The surface that this antibody covered was built mostly from helices, with a loop and a little strand alongside. It belonged to a DUF3806 domain-containing protein from Serinibacter arcticus.

The target sequence was: MPHISPLTDDVVGEILSVAPDGYARLGLIPEADPEEVLRAVEDVLHLHRRGGDELDRQDLITLGVVVGDVFVRNLGWEWANLTYPDGATAFAVLDETHAVGNQPMNWVYDIAGNANREIALVLGYNLVARGEWPPAQPGDALMLH

The binder, an Fv with heavy and light chains, started as: VH: QVQLVQSGGGLVKPGGSLRLSCAASGFSLLLNDFSWIRQAPGKGLEWVSDILQFNDSIEYADFVKGRLTISRDNVKNSMYLHMNSLRVEDTAVYYCARNGNKKMVWGQGTLVTVSA VL: EIVMTQSPGTLSLSPGETATLSCRASQMLKSRSFAWYQQRRGQAPRLLIYGASTRATDTPDRFRGSGSGTDFILTISRLEPEDFAVYYCQYTHSSPYTFGQGTKLEIK

Predicted structure:
Amino acid sequence: MPHISPLTDDVVGEILSVAPDGYARLGLIPEADPEEVLRAVEDVLHLHRRGGDELDRQDLITLGVVVGDVFVRNLGWEWANLTYPDGATAFAVLDETHAVGNQPMNWVYDIAGNANREIALVLGYNLVARGEWPPAQPGDALMLH
Amino acid sequence: QVQLVQSGGGLVKPGGSLRLSCAASGFSLLLNDFSWIRQAPGKGLEWVSDILQFNDSIEYADFVKGRLTISRDNVKNSMYLHMNSLRVEDTAVYYCARNGNKKMVWGQGTLVTVSA
Amino acid sequence: EIVMTQSPGTLSLSPGETATLSCRASQMLKSRSFAWYQQRRGQAPRLLIYGASTRATDTPDRFRGSGSGTDFILTISRLEPEDFAVYYCQYTHSSPYTFGQGTKLEIK
């Protein structure tokens, strides 16, 4: 199980400064319907994998921030830092009990780089919005994707 | 308050080793790509290596492969350049730098002198 | 590997004049990943222009970036004494994040 720690104000500020660029790229605003936002991200990722777009690394991070922001704004989830026993770290969005979450930048990155990875952002969001996830205890930080 | 502060460096004989350090403040190493860049006296900027965010991918210039390695510690928000088998032509100021978003940040530079 | 060639190597001008610096790439670049840097003697480089044409914070409006594809231009109008420095271009779309060889802008 990873160690969960809060993000510093500086890191939160960095994440928040990137999100507007992501929504603007999608032609949306943060208050847009969460399914509409996530479907727009899915569409961009589909095009990228088919060789029809020019997403660079910063584009993928930016889209990942938007994905995370959707969980934060619409489900009350929060950004956190995870530190694993081997020293690996990641930024995640966790539910209020820290039982489950996802790593939205890594999620988007894996989708973009792996043609076999399911593009299921909308499905993943809708499942957790209905409270559907595997058994987990508060603080487990079980990564769903 | 965004900055990269470098340390390490100095004089070493050919074949020797050094470790350069680069500590970040005001931002996260995880969200950014980072580079080591060097500048020999009176010469231009020369790319040495990149460490890419999230998937920990690392790329090296051909002239340093096998001799220099880059690592990061995201908990300490610091990056390192491990230098081995140093040669006279490795004499330069070494900069660490943040790449990968709207605003580039440079460290102050650390002089490495390789001399018999 | 992308090669970035800057011209001229050295440009000698007087304060008040206009400098034009060129950077040519060996292949088509994405403008949003193209940047210009200034390095004054004894200092680390600093970002001037990103996205080929967008001025960084604190870059005076006399600095203008333009161009796309393989050809990029930095124009510095009404040269001030502090503008006499070395200028580098860089492409940051994918690794390696390489630099041009530099153009030295020196006082005539």

Numbering ran sequentially along each chain, not by an antibody scheme. Every structure and binding effect here came from computation, and none from measurement.

We began with light Arg32Gln in CDR-L1. The starting design could not be placed reliably on the target, so the arginine had no known partners. With this replacement, the binder was predicted to bind much as before. Its position remained uncertain, and the start stayed the running best.

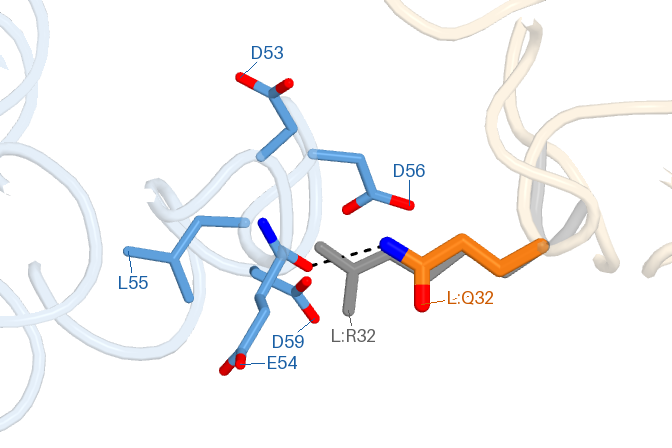
Light Arg32Gln near target Asp53 to Asp56 and Asp59, with the old binder overlaid on the new pose, the old side chain gray, the new orange and the target blue. Each close-up shows one of several predicted models, with close polar atoms joined by dashes; the text follows the consensus of the predictions, so the two can differ.

Next came heavy Asp33Gln in CDR-H1, where the old contacts were equally unknown. The computed call was worse, and it was dropped. Neither version had a dependable pose to explain why.

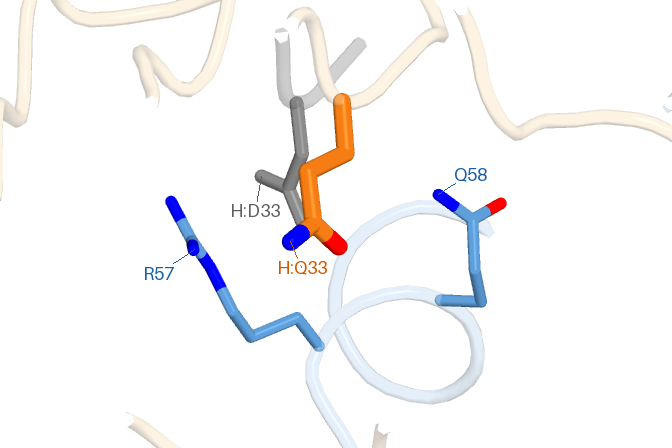
Heavy Asp33Gln with target Arg57 and Gln58.

Round three combined heavy Gly100Arg + light Ser33Phe, in CDR-H3 and CDR-L1, again with no old contacts to consult. Carrying both, the binder formed a stronger predicted interaction and became the running best. A credible pose appeared: the arginine made a salt bridge with target Glu14 and a hydrogen bond to Ser17, while the phenylalanine lay against target Leu55 and Asp56. Opposite charges and a broad ring plausibly anchored separate spots, though neither replacement could claim the credit alone.

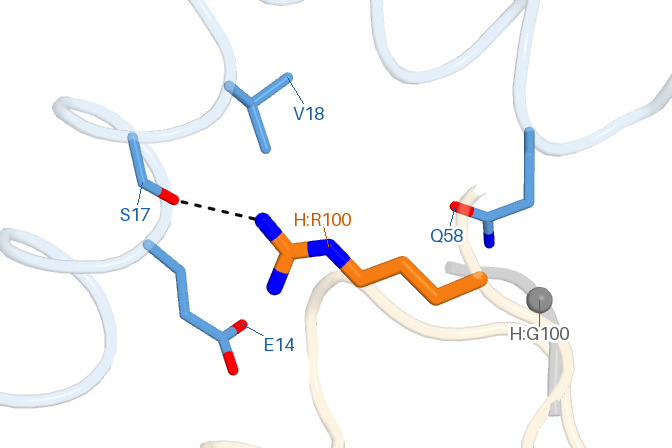
Heavy Gly100Arg with target Glu14, Ser17, Val18 and Gln58.

Heavy Asp33Thr removed an aspartate that now formed a salt bridge with target Arg57. The variant was expected to bind as well as the running best, and was not kept. Threonine only grazed target Arg57, Gln58 and Ile61. Hydrogen bonds gained elsewhere may have offset the lost contacts, and the bridge seemed dispensable.

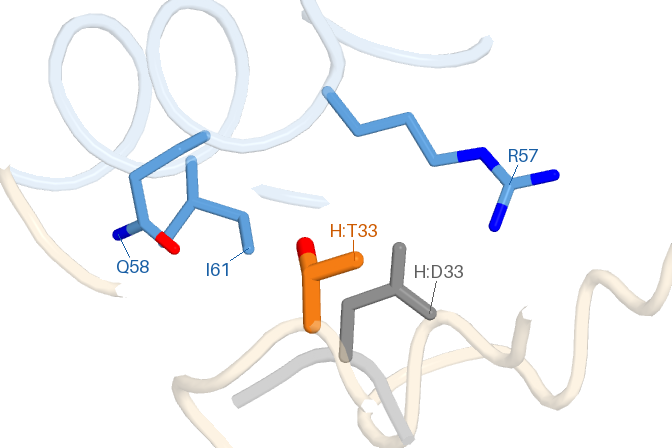
Heavy Asp33Thr with target Arg57, Gln58 and Ile61.

We then had heavy Ser28Asn + Phe54Trp. The serine rested on target Asp10 and Glu14, and the CDR-H2 phenylalanine on target Ile61, Met105 and Tyr109. Modelled binding was about unchanged, so the running best stood. Asparagine hydrogen-bonded to target Asp10 and tryptophan also reached Asn106, but heavy Leu30 lost target Val11. The hydrophobic patch apparently accepted either ring.

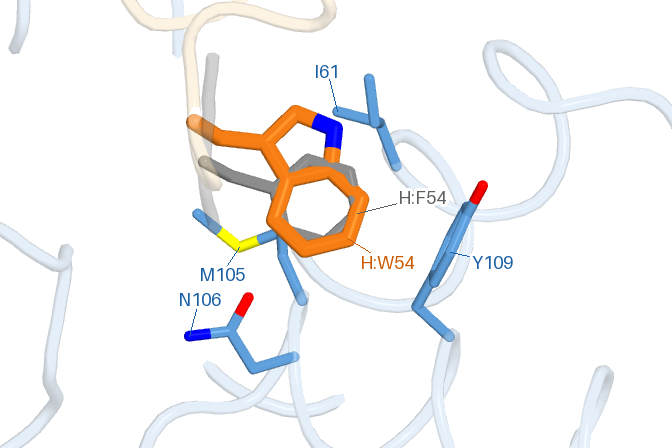
Heavy Phe54Trp with target Ile61, Met105, Asn106 and Tyr109.

Heavy Asp56Tyr changed a CDR-H2 residue that merely brushed target Thr89. The prediction came back worse, and the replacement was discarded. The binder no longer settled into a reliable position, which so faint a contact did not explain.

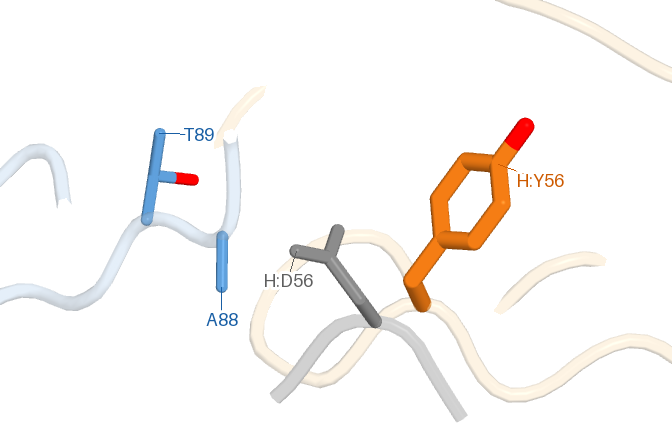
Heavy Asp56Tyr with target Ala88 and Thr89.

In heavy Asn32Tyr + Leu52Tyr, the asparagine had hydrogen-bonded to target Glu14, and the leucine had leaned on target Arg57 and Tyr109. The computed interaction was far weaker than that of the running best, which stayed. The pose again became uncertain. Bulky rings may have crowded the interface, but either could have been responsible.

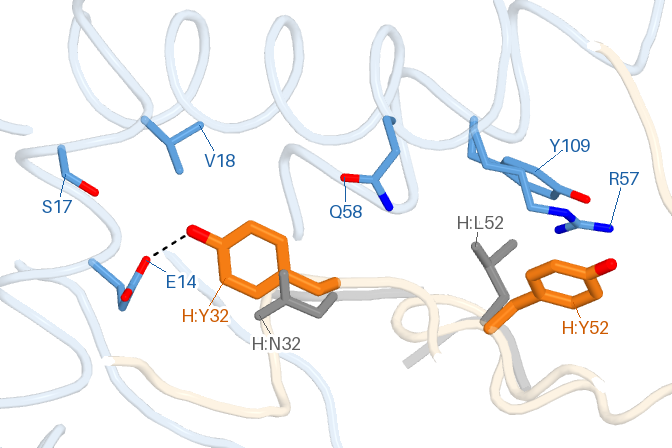
Heavy Asn32Tyr + Leu52Tyr with target Glu14, Ser17, Val18, Arg57, Gln58 and Tyr109.

Round eight revisited the aspartate paired with target Arg57, through heavy Asp33Leu. This variant was expected to bind more tightly, and became the running best. Leucine lay against that arginine while heavy Glu59 took up a salt bridge with it, although heavy Lys102 lost its bridge to target Asp59. With glutamine unfavorable earlier and threonine neutral, the gain perhaps needed a sizeable nonpolar side chain, beyond simply removing the charge.

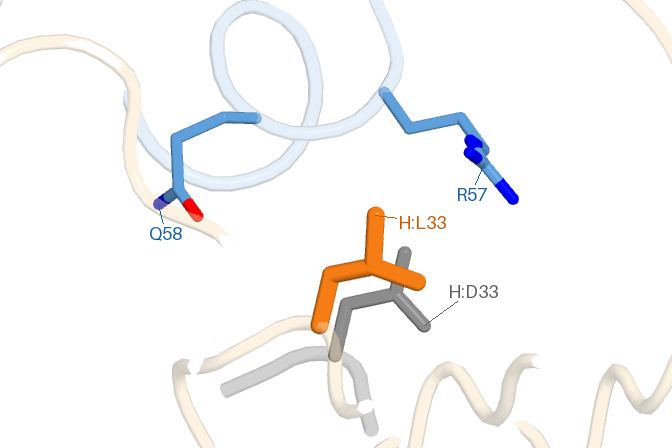
Heavy Asp33Leu with target Arg57 and Gln58.

Heavy Ser28His replaced a serine that now touched target Val11 and hydrogen-bonded through its backbone to Glu14. With histidine, the binder was predicted to bind more avidly, and it was carried forward. The ring covered target Asp10 and Val11, while heavy Leu31 gained contact with target Ile61 and a backbone hydrogen bond to Gln58. CDR-H1 had probably seated more snugly.

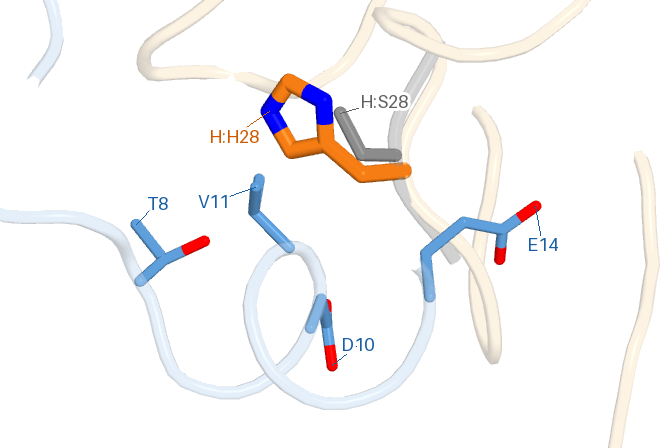
Heavy Ser28His with target Thr8, Asp10, Val11 and Glu14.

Next were heavy Phe34Met + heavy Ser57Asp + light Lys30Asn. The serine skimmed target Tyr109, and the others had no lasting contact. The computed call was better, and all three entered the running best. Methionine still made no stable contact. Aspartate formed a salt bridge with target Arg57 and a hydrogen bond to Tyr109, though heavy Leu33 left that arginine. Asparagine hydrogen-bonded to the side chain and backbone of target Asp53, and light His93 gained bonds to the same loop's backbone. These polar matches probably helped, but their shares could not be separated.

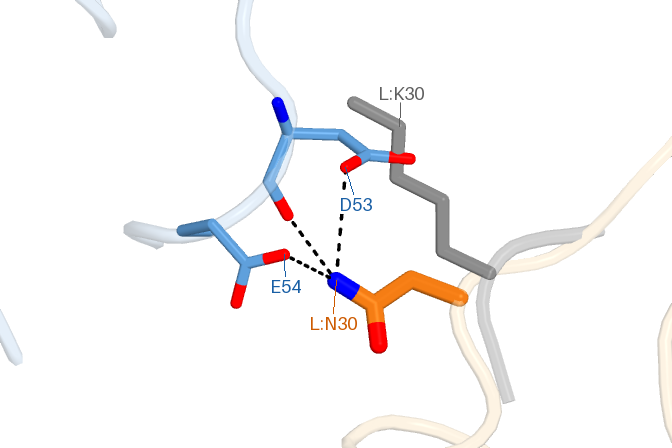
Light Lys30Asn with target Asp53 and Glu54, the old binder overlaid on the new pose.

Then came heavy Leu31Phe + light Asn30Thr + light Phe33Ile. The leucine sat among target Glu14, Ile15, Val18 and Ile61, the asparagine held target Asp53, and the phenylalanine covered target Glu54 to Asp56. The predicted interaction matched that of the running best, which remained. The new ring additionally reached target Val11, Phe91 and Met105 but left Val18, while threonine and isoleucine simply rested on target Asp53. Wider hydrophobic contact may have balanced lost hydrogen bonds.

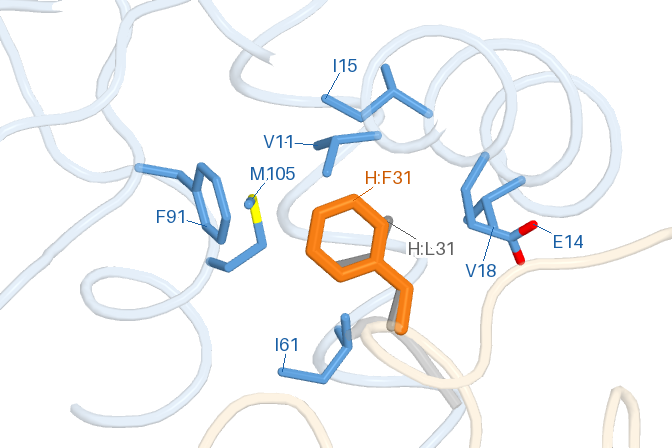
Heavy Leu31Phe with target Val11, Glu14, Ile15, Val18, Ile61, Phe91 and Met105.

Light Asn30Asp changed only the amide bonded to target Asp53. The variant was expected to bind less tightly, and was set aside. Aspartate kept no steady contact, light Arg32 lost target Glu54 and Asp59, and heavy Glu59 lost target Arg57. Trading a hydrogen-bond donor for a negative charge probably caused repulsion from the acidic loop.

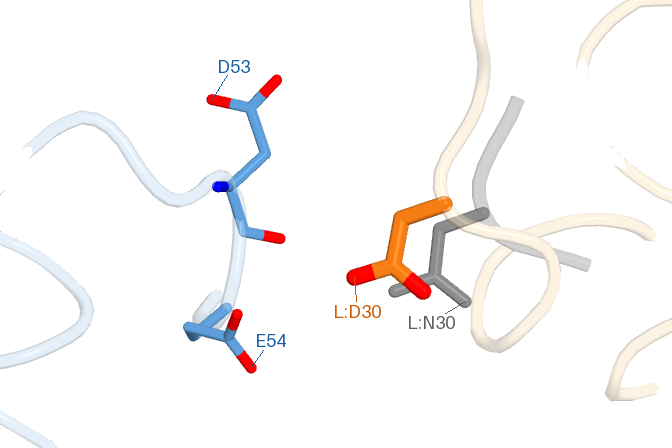
Light Asn30Asp with target Asp53 and Glu54.

In heavy Leu30Val + Asn99His, the leucine had touched target Val11 and Phe91, and the asparagine had grazed target Gln58. Predicted binding was much as before, and the pair was not adopted. Valine kept the same partners, and histidine only skirted target Asp56 and Gln58. Salt bridges shifted elsewhere, but the shorter aliphatic side chain seemed sufficient.

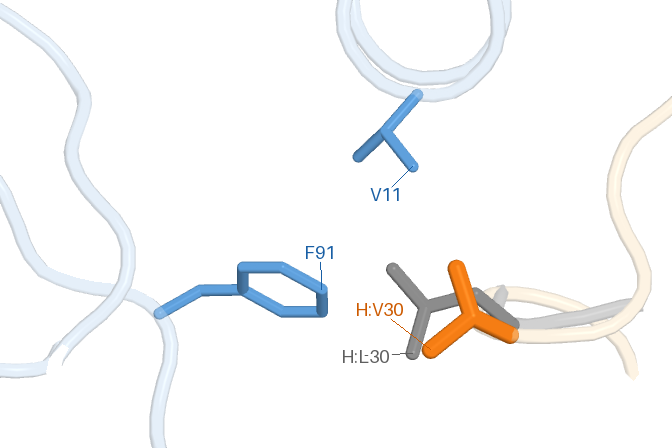
Heavy Leu30Val with target Val11 and Phe91.

Light His93Phe, in CDR-L3, removed a histidine bonded to the backbone of target Asp53 and Leu55. The computed call was no difference, leaving the running best in place. Phenylalanine lay on target Asp53 and Asp56, and heavy Asn101 gained contact with target Asp21. Packing perhaps compensated for the hydrogen bonds.

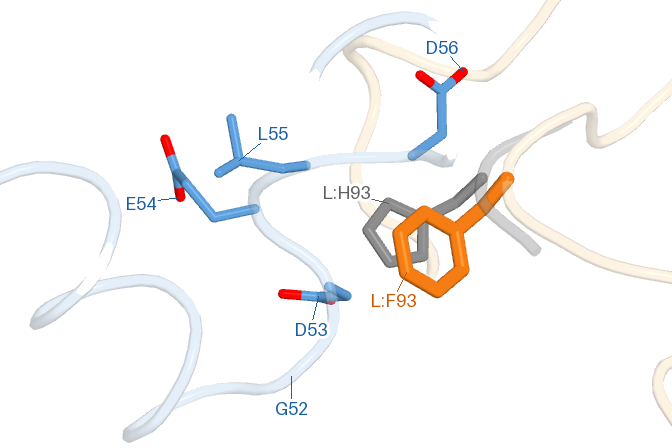
Light His93Phe with target Gly52 to Asp56.

Heavy Phe27Arg altered a CDR-H1 residue that scarcely reached target Glu14. The modelled interaction equalled that of the running best, and it was not retained. Arginine did form a salt bridge with that glutamate, but heavy Asn32 and Arg100 already engaged it, so another partner may have added little.

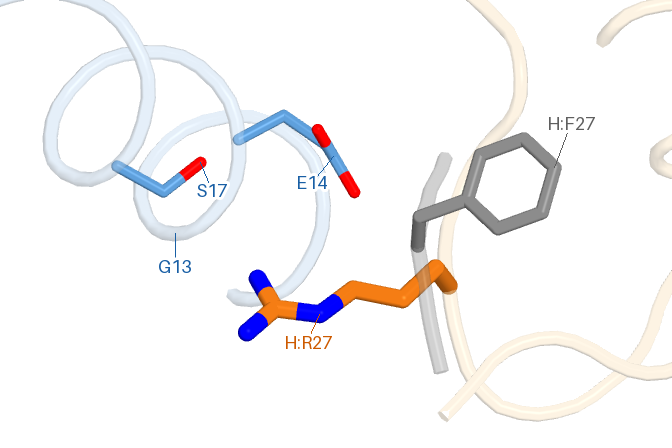
Heavy Phe27Arg with target Gly13, Glu14 and Ser17.

Round sixteen brought heavy Leu30Phe + light Asn30Arg + light Phe33Gln. The old residues touched target Val11 and Phe91, Asp53, and Glu54 to Asp56, respectively. The variant was expected to bind less tightly, and was dropped. The new phenylalanine kept only target Phe91, arginine bonded to the backbone of target Gly51 and Asp53, and glutamine hardly reached Asp53. Light Arg32 and His93 also lost hydrogen bonds to the loop. A looser hold there was a plausible cause, although no replacement was isolated.

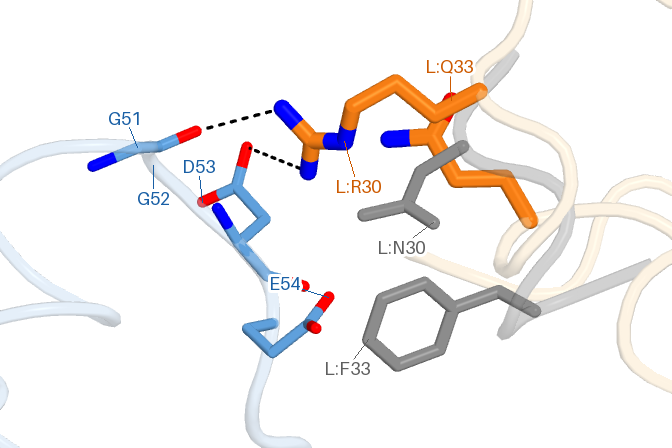
Light Asn30Arg + Phe33Gln with target Gly51 to Glu54, the old binder overlaid on the new pose.

The overall best was therefore the design from round ten, with heavy Ser28His + Asp33Leu + Phe34Met + Ser57Asp + Gly100Arg and light Lys30Asn + Ser33Phe. It was predicted to bind far better than the start, with a confidently modelled interface.

Its sequence was: VH: QVQLVQSGGGLVKPGGSLRLSCAASGFHLLLNLMSWIRQAPGKGLEWVSDILQFNDDIEYADFVKGRLTISRDNVKNSMYLHMNSLRVEDTAVYYCARNRNKKMVWGQGTLVTVSA VL: EIVMTQSPGTLSLSPGETATLSCRASQMLNSRFFAWYQQRRGQAPRLLIYGASTRATDTPDRFRGSGSGTDFILTISRLEPEDFAVYYCQYTHSSPYTFGQGTKLEIK

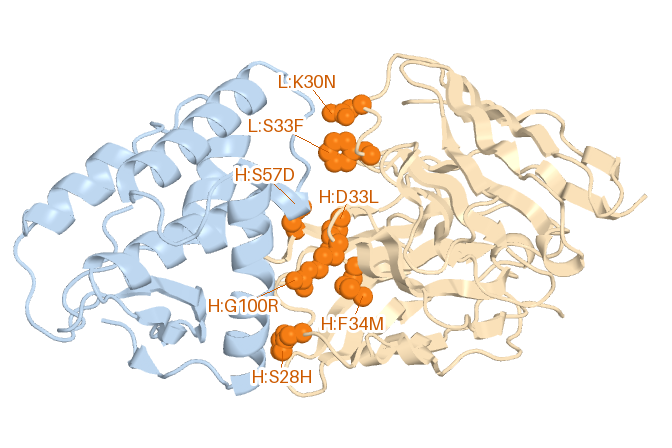
The whole final complex, with the target pale blue, the binder pale orange and side chains differing from the start as orange spheres.

What did this target want? The predictions favored hydrophobic side chains at heavy 30, 31, 52 and 54, covering target Val11, Ile15, Val18, Ile61, Phe91, Met105 and Tyr109, with histidine at heavy 28 and leucine at heavy 33. Around these, the best model matched charges: heavy Arg100 with target Glu14 and Asp21, heavy Lys102 with target Asp56 and Asp59, and heavy Asp50, Asp57 and Glu59 with target Arg57. The target's acidic loop was held by a neutral donor at light 30, supported by light Arg32, Phe33 and His93.

The predictions argued against aspartate at light 30, glutamine at heavy 33, tyrosine at heavy 56, and paired tyrosines at heavy 32 and 52. They also suggested caution about shrinking light Phe33 to a polar residue, and gave no reward for an extra salt bridge to the already occupied target Glu14.